User: The target is a DUF4265 domain-containing protein from Streptosporangiaceae, possibly just one domain of it: MTVSDRVKVLFHLDRDEDGWPPVGAESVWGELTEDPHVVRLANVPFFVCGVAWGDEVRIRQADAGGLREYESLVRESGHSTVRIVFHDEACVAEVRARLADLGCDWEGVSAFPNLIAVNIPSELPYGRLRAWLDENRAAGLFDFEEGCISDRHRAAWQQVNQ
The starting binder is a nanobody: QVQLQESGGGLEQPGGSLRLSCATSGVIPLLFAMGWYRQAPGKQRELVATFRYGEDPEYADFVEGRFTISRDNAKNTVYLQMNGLRPEDTAVYYCHAKVSLGFRPPRENYWGQGTQVTVSS

Structure prediction before any mutation:
Amino acid sequence: MTVSDRVKVLFHLDRDEDGWPPVGAESVWGELTEDPHVVRLANVPFFVCGVAWGDEVRIRQADAGGLREYESLVRESGHSTVRIVFHDEACVAEVRARLADLGCDWEGVSAFPNLIAVNIPSELPYGRLRAWLDENRAAGLFDFEEGCISDRHRAAWQQVNQ
Amino acid sequence: QVQLQESGGGLEQPGGSLRLSCATSGVIPLLFAMGWYRQAPGKQRELVATFRYGEDPEYADFVEGRFTISRDNAKNTVYLQMNGLRPEDTAVYYCHAKVSLGFRPPRENYWGQGTQVTVSS
Repeated sequence: MTVSDRVKVLFHLDRDEDGWPPVGAESVWGELTEDPHVVRLANVPFFVCGVAWGDEVRIRQADAGGLREYESLVRESGHSTVRIVFHDEACVAEVRARLADLGCDWEGVSAFPNLIAVNIPSELPYGRLRAWLDENRAAGLFDFEEGCISDRHRAAWQQVNQ
Repeated sequence: QVQLQESGGGLEQPGGSLRLSCATSGVIPLLFAMGWYRQAPGKQRELVATFRYGEDPEYADFVEGRFTISRDNAKNTVYLQMNGLRPEDTAVYYCHAKVSLGFRPPRENYWGQGTQVTVSS
């Protein structure tokens, strides 16, 4: 039984003409699976889009022990990722407290102190969370974007909005 | 709203030094770049130095290693250390920031009011 079977998966990022996101690649921690070409992601993707915590992804390694590069999604975990950029510093503590009450983990990066990436657990009803996000954006407290919305969360949101 | 305020300009002799600073106020959601431009009378505004996140500083050719841009990440403040000043460096120096209020375009350009640098002949 191995302990700390963690590896990094490298994602190449498409930057727009203004240089966003501000890096060309991001490494996300993952856990080895029984298949040596499949890794389960084990932290919140920050800039990368289309994957979330717990997703199983196929990787490519040129050599044994070499760099693991993301190739494709194998299985969604059902978690989702949202990024929040704060416009009002006064709301940060309240927003973080609300996310914690909902069971959402989040990560920040020092270069962008007003930006966080939020993991949305698969069991959390996305429609209600999304309405709350929309309200705060409309109030001018923050903006947000969906980094990865799982099929489970998307289906639940579509039912609420019909 | 983002506001930029330059300081540190003044009169110097050739070969002298000045340190410009650009302070920001307000929340800066996403800062893409900050830097310095200058404009001499009758000339177009031109880049002096810029600092983009994740990249080394970029300098105009005329700087020739005499100026150094630096950044205080905690304050979103940019400095321009100007050494070896020459009469042709005489200009108004403007702080510039490229900022986005959200994750999508457009990006917005913010300019300070400028600080005068004069190098005697």
Where do they meet?

Model: With each chain numbered sequentially, the binder's CDR3 rests Phe103 on the target's strands around Val85 and Phe144, and forms salt bridges with the target's Asp16 and Asp18. CDR1 reaches the target's Trp20 and His87, and CDR2 its Pro22 and Phe112. All structures and effects on binding here are computational judgments of the interface, not measurements.

User: Consider L101V/F103W in the binder. Does it raise, lower or preserve binding?

Model: It lowers predicted binding. In the parent sequence, Leu101's backbone hydrogen-bonds to the target's His87, and Phe103 packs on the target's Arg83, Ile84, Val85, Leu115, Asp143, Phe144 and Glu145. The variant has no reliable pose. Tryptophan may be too bulky there, but the two changes cannot be separated.

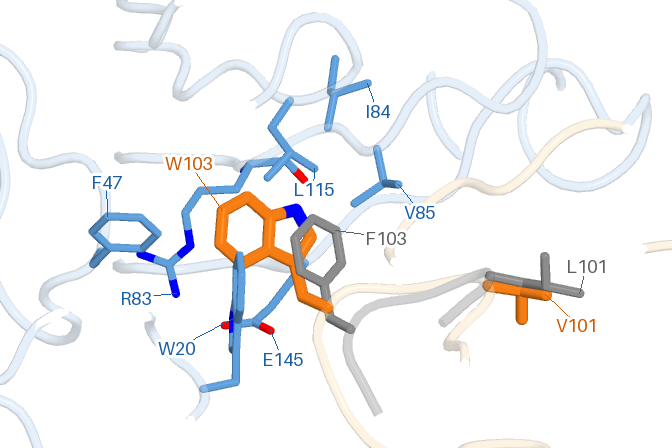
L101V/F103W near the target's Trp20, Val85 and Leu115, with old side chains gray, new ones orange and target residues blue. Each close-up shows one of several predicted models, with close polar atoms joined by dashes; some don't hold up in repeat predictions, and the text doesn't count them.

User: Give a verdict on L30F: tighter, looser or the same?

Model: Looser, as modelled. The binder's Leu30 lies against the target's Trp20 and Val85. Phenylalanine keeps the hydrophobic character, yet docking becomes uncertain, so the larger ring may not fit in this setting.

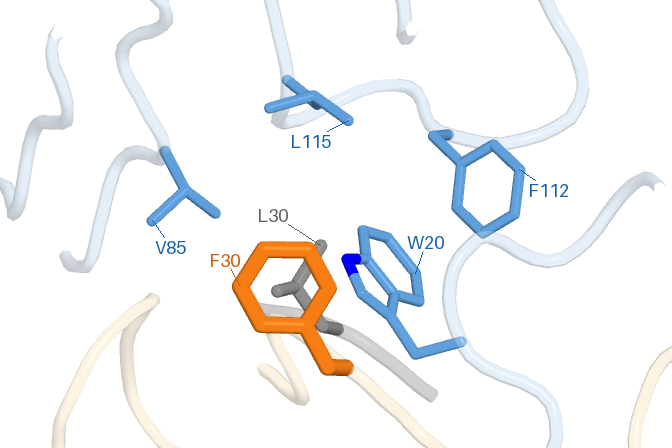
L30F with the target's Trp20, Val85, Phe112 and Leu115.

User: Is L31N/G54R favourable for binding?

Model: No, it is predicted to be unfavourable. The binder's Leu31 only grazes the target's Phe112, and Gly54 its Pro22. Such light contacts do not explain why the variant cannot be placed with confidence.

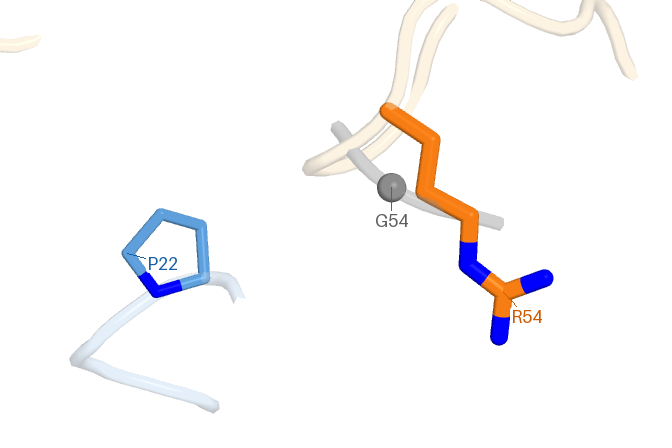
G54R beside the target's Pro22.

User: What does L101R/F103D do to binding?

Model: It lowers it in the prediction, leaving no dependable pose. Aspartate replaces the binder's well-packed ring with a negative charge near the target's Asp143 and Glu145. Repulsion is plausible, though the arginine beside the target's His87 may contribute.

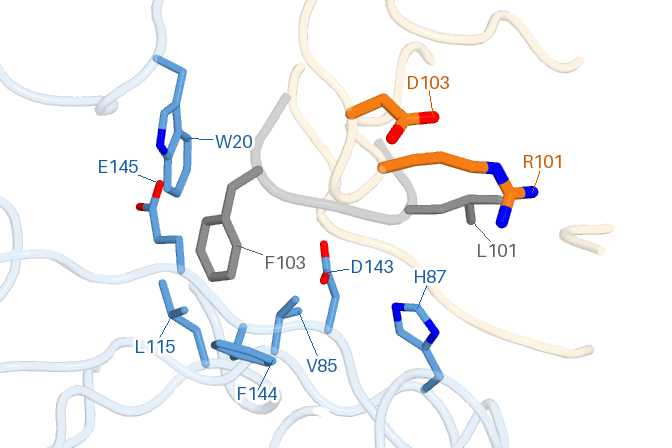
L101R/F103D laid onto the parent's pose, near the target's Val85, His87, Asp143 and Glu145.

User: Tighter or looser with P29E/F32L/L101F/F103A?

Model: Looser by prediction, with the binder's position unresolved. Pro29 and Leu101 contact the target's His87, Phe32 its Asp18 and Trp20, and Phe103 its strands. Alanine gives up the ring's broad packing surface, but no single change can be blamed.

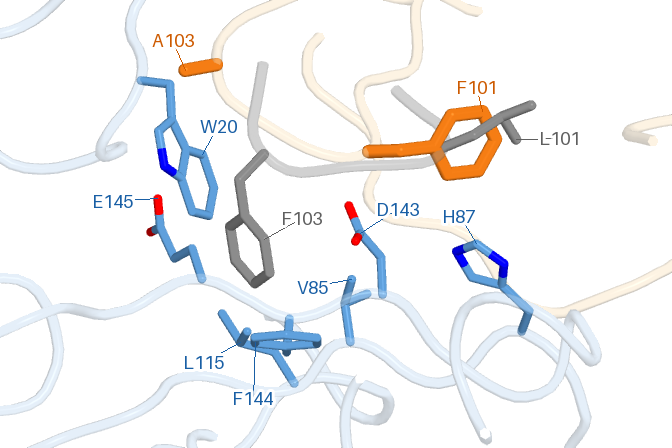
L101F/F103A laid onto the parent's pose, near the target's Val85, His87 and Phe144.

User: Does P29F help?

Model: No, it is computed to hurt. The binder's Pro29 rests on the target's His87, and without it no convincing complex emerges. Proline restricts the backbone, so it may hold CDR1 in shape.

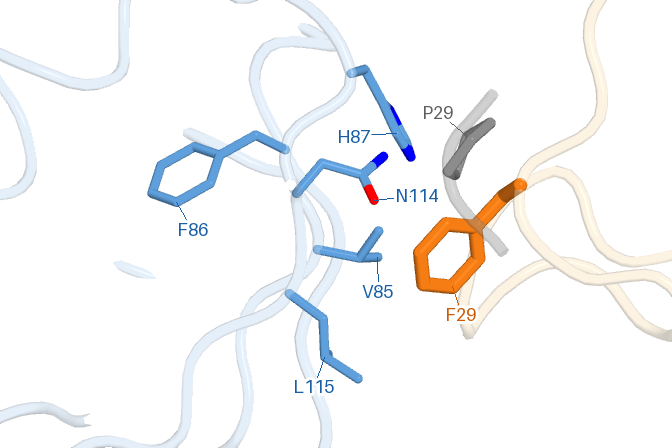
P29F near the target's Val85, Phe86, His87 and Asn114.

User: Consider P29L at the same position. Which way does binding move?

Model: Down, in the prediction. Leucine is smaller than phenylalanine and could in principle also pack on the target's His87, yet the pose is again uncertain. That suggests proline's geometry matters more than hydrophobicity.

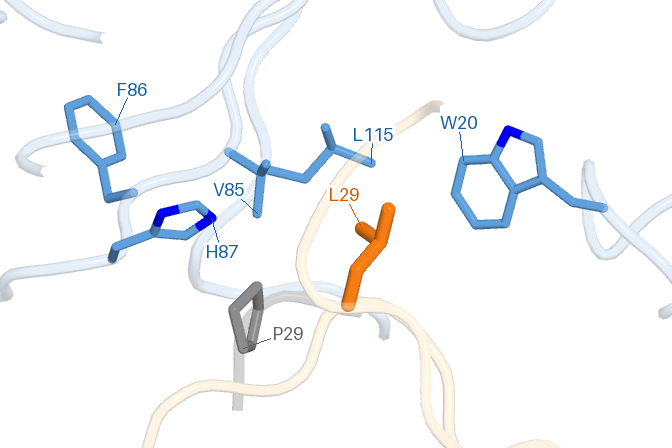
P29L near the target's Val85, Phe86 and His87.

User: What is the verdict on F103E?

Model: Looser predicted binding, with no trustworthy pose. This variant isolates the binder's position 103. A carboxylate probably suits neither the target's nonpolar Val85 and Leu115 nor its acidic Asp143 and Glu145.

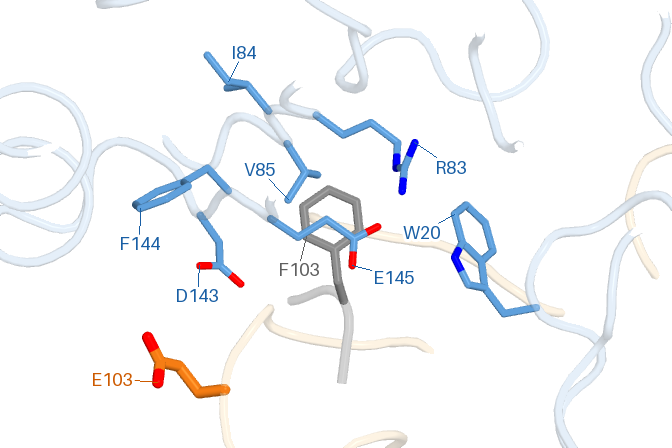
F103E laid onto the parent's pose, near the target's Arg83, Val85, Asp143 and Glu145.

User: Would L101N/F103K be favourable?

Model: No, unfavourable as modelled. Lysine might pair with the target's Asp143 or Glu145, but no reliable complex supports that. Losing the binder's ring may outweigh any attraction, although the asparagine beside the target's His87 confounds the comparison.

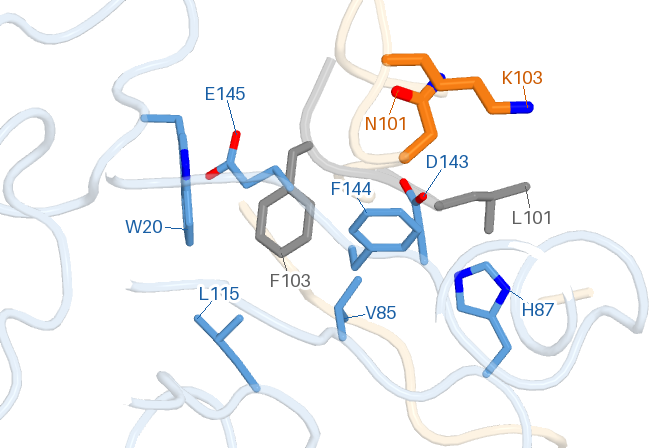
L101N/F103K laid onto the parent's pose, near the target's His87, Asp143 and Glu145.

User: Does P29F/R107Y raise, lower or preserve binding?

Model: It lowers predicted binding, and the docking is doubtful. Tyrosine cannot make the binder's Arg107 salt bridges to the target's Asp16 and Asp18. However, P29F is already harmful alone, so the arginine's value remains unclear.

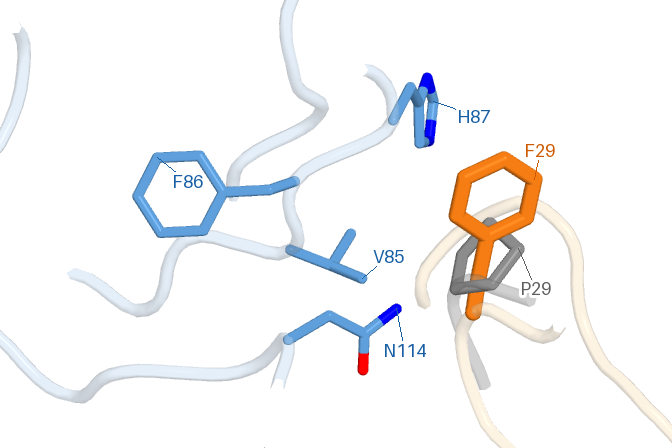
P29F with the target's Val85, Phe86, His87 and Asn114.

User: And V27I/F103W: tighter, looser or the same?

Model: Looser, by computation. The binder's Val27 touches the target's His87, and isoleucine adds just one carbon. Both variants with Trp103 lack a settled pose, which casts suspicion on the larger ring without isolating it.

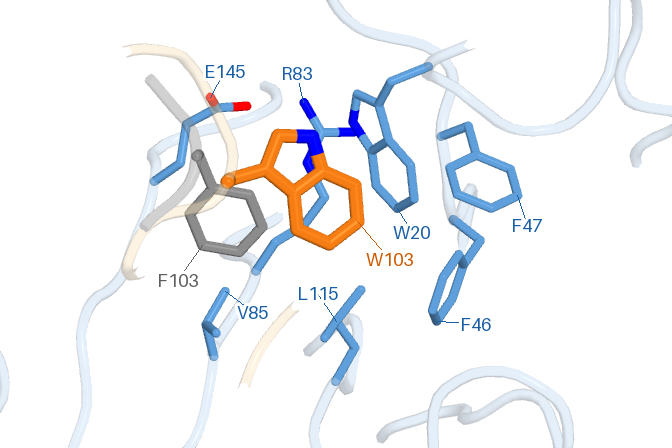
F103W near the target's Trp20, Phe47, Val85 and Leu115.

User: Is V27Y/P29K/Y53H/G54K a favourable set?

Model: No, the prediction is unfavourable and gives no firm placement. The binder's Val27 and Pro29 contact the target's His87, while Tyr53 covers the target's Pro22, Ala111 and Phe112, with Gly54 alongside. Losing the proline might alone account for this.

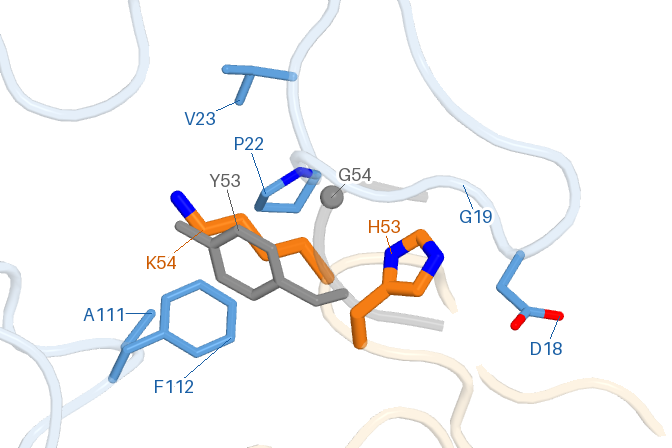
Y53H/G54K near the target's Pro22, Val23, Ala111 and Phe112.

User: Consider F32L alone. What happens to binding?

Model: It rises in the prediction, and this variant becomes the parent sequence. The binder's Leu32 keeps phenylalanine's contact with the target's Trp20 but drops the one with Asp18. Elsewhere, Val27 gains the target's Glu89 and Phe103 loses its Asp143. A smaller hydrophobe may sit more comfortably beside this acidic loop, though the contacts offer no clear explanation.

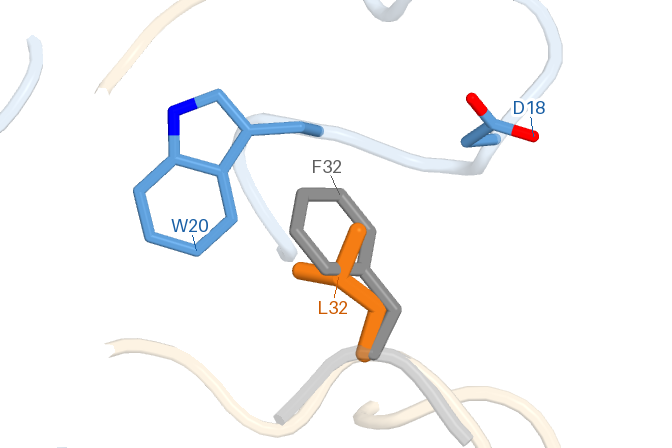
F32L beside the target's Asp18 and Trp20.

User: Give a verdict on L30F/Y53G/K98R/L101Q.

Model: Tighter, as predicted, making this the new parent sequence. The binder's Phe30 keeps leucine's current contacts with the target's Trp20, Val85, Phe112 and Leu115, and adds Phe47. Gly53 gives up tyrosine's packing, but its backbone and Arg52's now hydrogen-bond to the target's Arg15. Arg98 trades lysine's salt bridge with the target's Asp18 for packing and a hydrogen bond to that residue's backbone. Gln101 retains the backbone bond to the target's His87.

The binder's Leu32 also gains the target's Gly19 and Pro22, while Val27 loses its contacts and Ile28 its bond to the target's Asn114. L30F alone hurts the starting design, so shrinking the binder's residues 32 and 53 may make room for it, but no change earns individual credit.

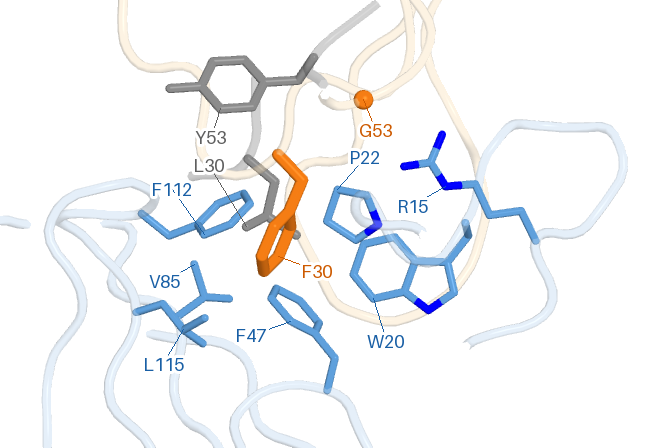
L30F/Y53G among the target's Arg15, Trp20, Pro22, Phe47 and Phe112.

User: Is F103Q favourable on that background?

Model: No, it is predicted to be strongly unfavourable. In this parent, the binder's Phe103 packs across the target's strands and Trp20, and its backbone bonds to the target's Asp143. Even uncharged glutamine leaves no credible pose, suggesting that the ring's shape and nonpolar surface are what count.

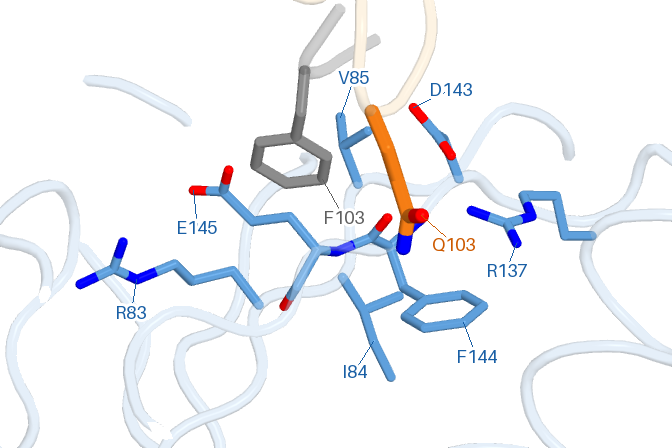
F103Q laid onto the parent's pose, near the target's Arg83, Val85, Asp143 and Phe144.

User: Does R52P/G54Y raise, lower or preserve binding?

Model: It raises predicted binding, and both changes enter the parent sequence. Where the binder's Gly54 only brushes the target's Arg15, tyrosine packs on the target's Pro22 and Phe112 and makes a backbone-to-backbone hydrogen bond with Pro22. The binder's residues 52 and 53 lose their backbone bonds to the target's Arg15, but Leu32 gains one. Glu55 now bonds to the backbone of the target's Gly24, while Ser100 leaves its Trp20.

Pro52 makes little contact. It may shape CDR2 while tyrosine covers surface vacated by Tyr53, but their effects are not separated.

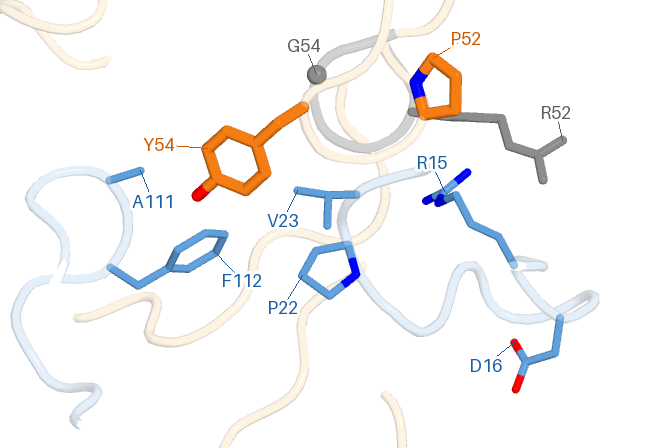
R52P/G54Y near the target's Arg15, Pro22, Val23 and Phe112.

User: Tighter or looser with P52D/G53R/F103V/R104N?

Model: Much looser in the prediction, with no secure pose. Asparagine would remove the like-charge pairing of the binder's Arg104 with the target's Arg137, but valine sacrifices the Phe103 ring. The binder's Pro52 and Gly53, which skim the target's Arg15 and Pro22, also become charged. The ring is a likely culprit, though not isolated.

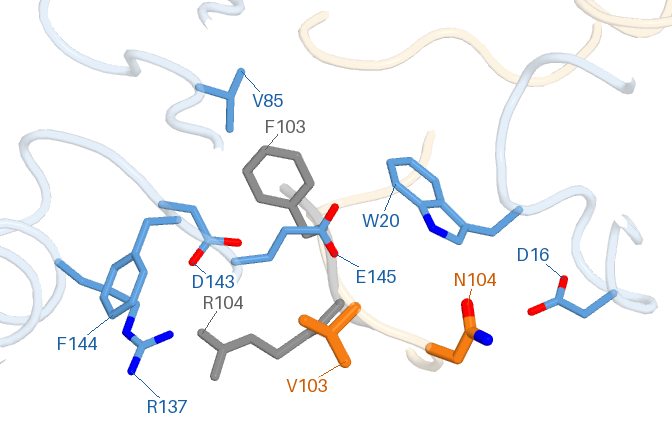
F103V/R104N laid onto the parent's pose, near the target's Val85, Arg137 and Phe144.

User: Would L31S/G53W/E55D/G102N help?

Model: No, it is computed to hurt greatly, and the binder's placement is uncertain. Its Leu31, Gly53 and Gly102 hardly touch the target, but the glycines may permit tight turns or close approach. Aspartate may also be too short to match Glu55's contacts with the target's Val23 and Gly24. Any of these could contribute.

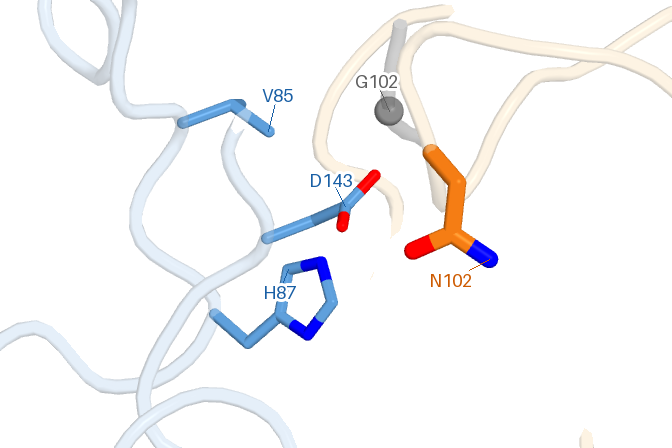
G102N near the target's Val85, His87 and Asp143.

User: Which design is best overall?

Model: The one carrying L30F/F32L/R52P/Y53G/G54Y/K98R/L101Q, which has a confidently modelled interface and is predicted to bind far better than the start.

Its sequence is: QVQLQESGGGLEQPGGSLRLSCATSGVIPFLLAMGWYRQAPGKQRELVATFPGYEDPEYADFVEGRFTISRDNAKNTVYLQMNGLRPEDTAVYYCHARVSQGFRPPRENYWGQGTQVTVSS

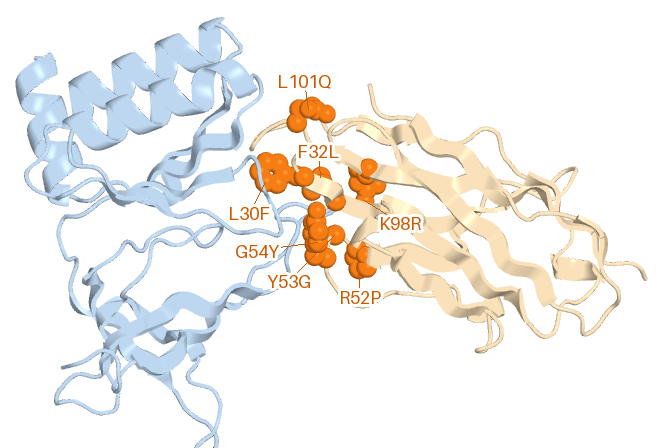
The whole final complex, with the target pale blue, the binder pale orange and side chains that differ from the start as orange spheres.

User: What does this target want from a binder?

Model: The predictions favour phenylalanine at the binder's position 103, against the target's strands around Val85 and Phe144. In CDR1 they favour Pro29 and, beside the target's Trp20, Leu32, with Phe30 working only alongside other changes. In CDR2 they favour Pro52, Gly53 and Tyr54 together, placing an aromatic ring on the target's Pro22 and Phe112, with Glu55 reaching its Gly24.

Around these, the best model sets the binder's Arg98 and Arg107 against the target's Asp18, and uses the backbones of Leu32 and Gln101 to bond to the target's Arg15 and His87.

The predictions argue against replacing the binder's Pro29 or Phe103, most clearly against glutamate or glutamine at 103. Bulk at 53 once Tyr54 is present, and positive charge at 54, also look unpromising, though both appear only in combined changes.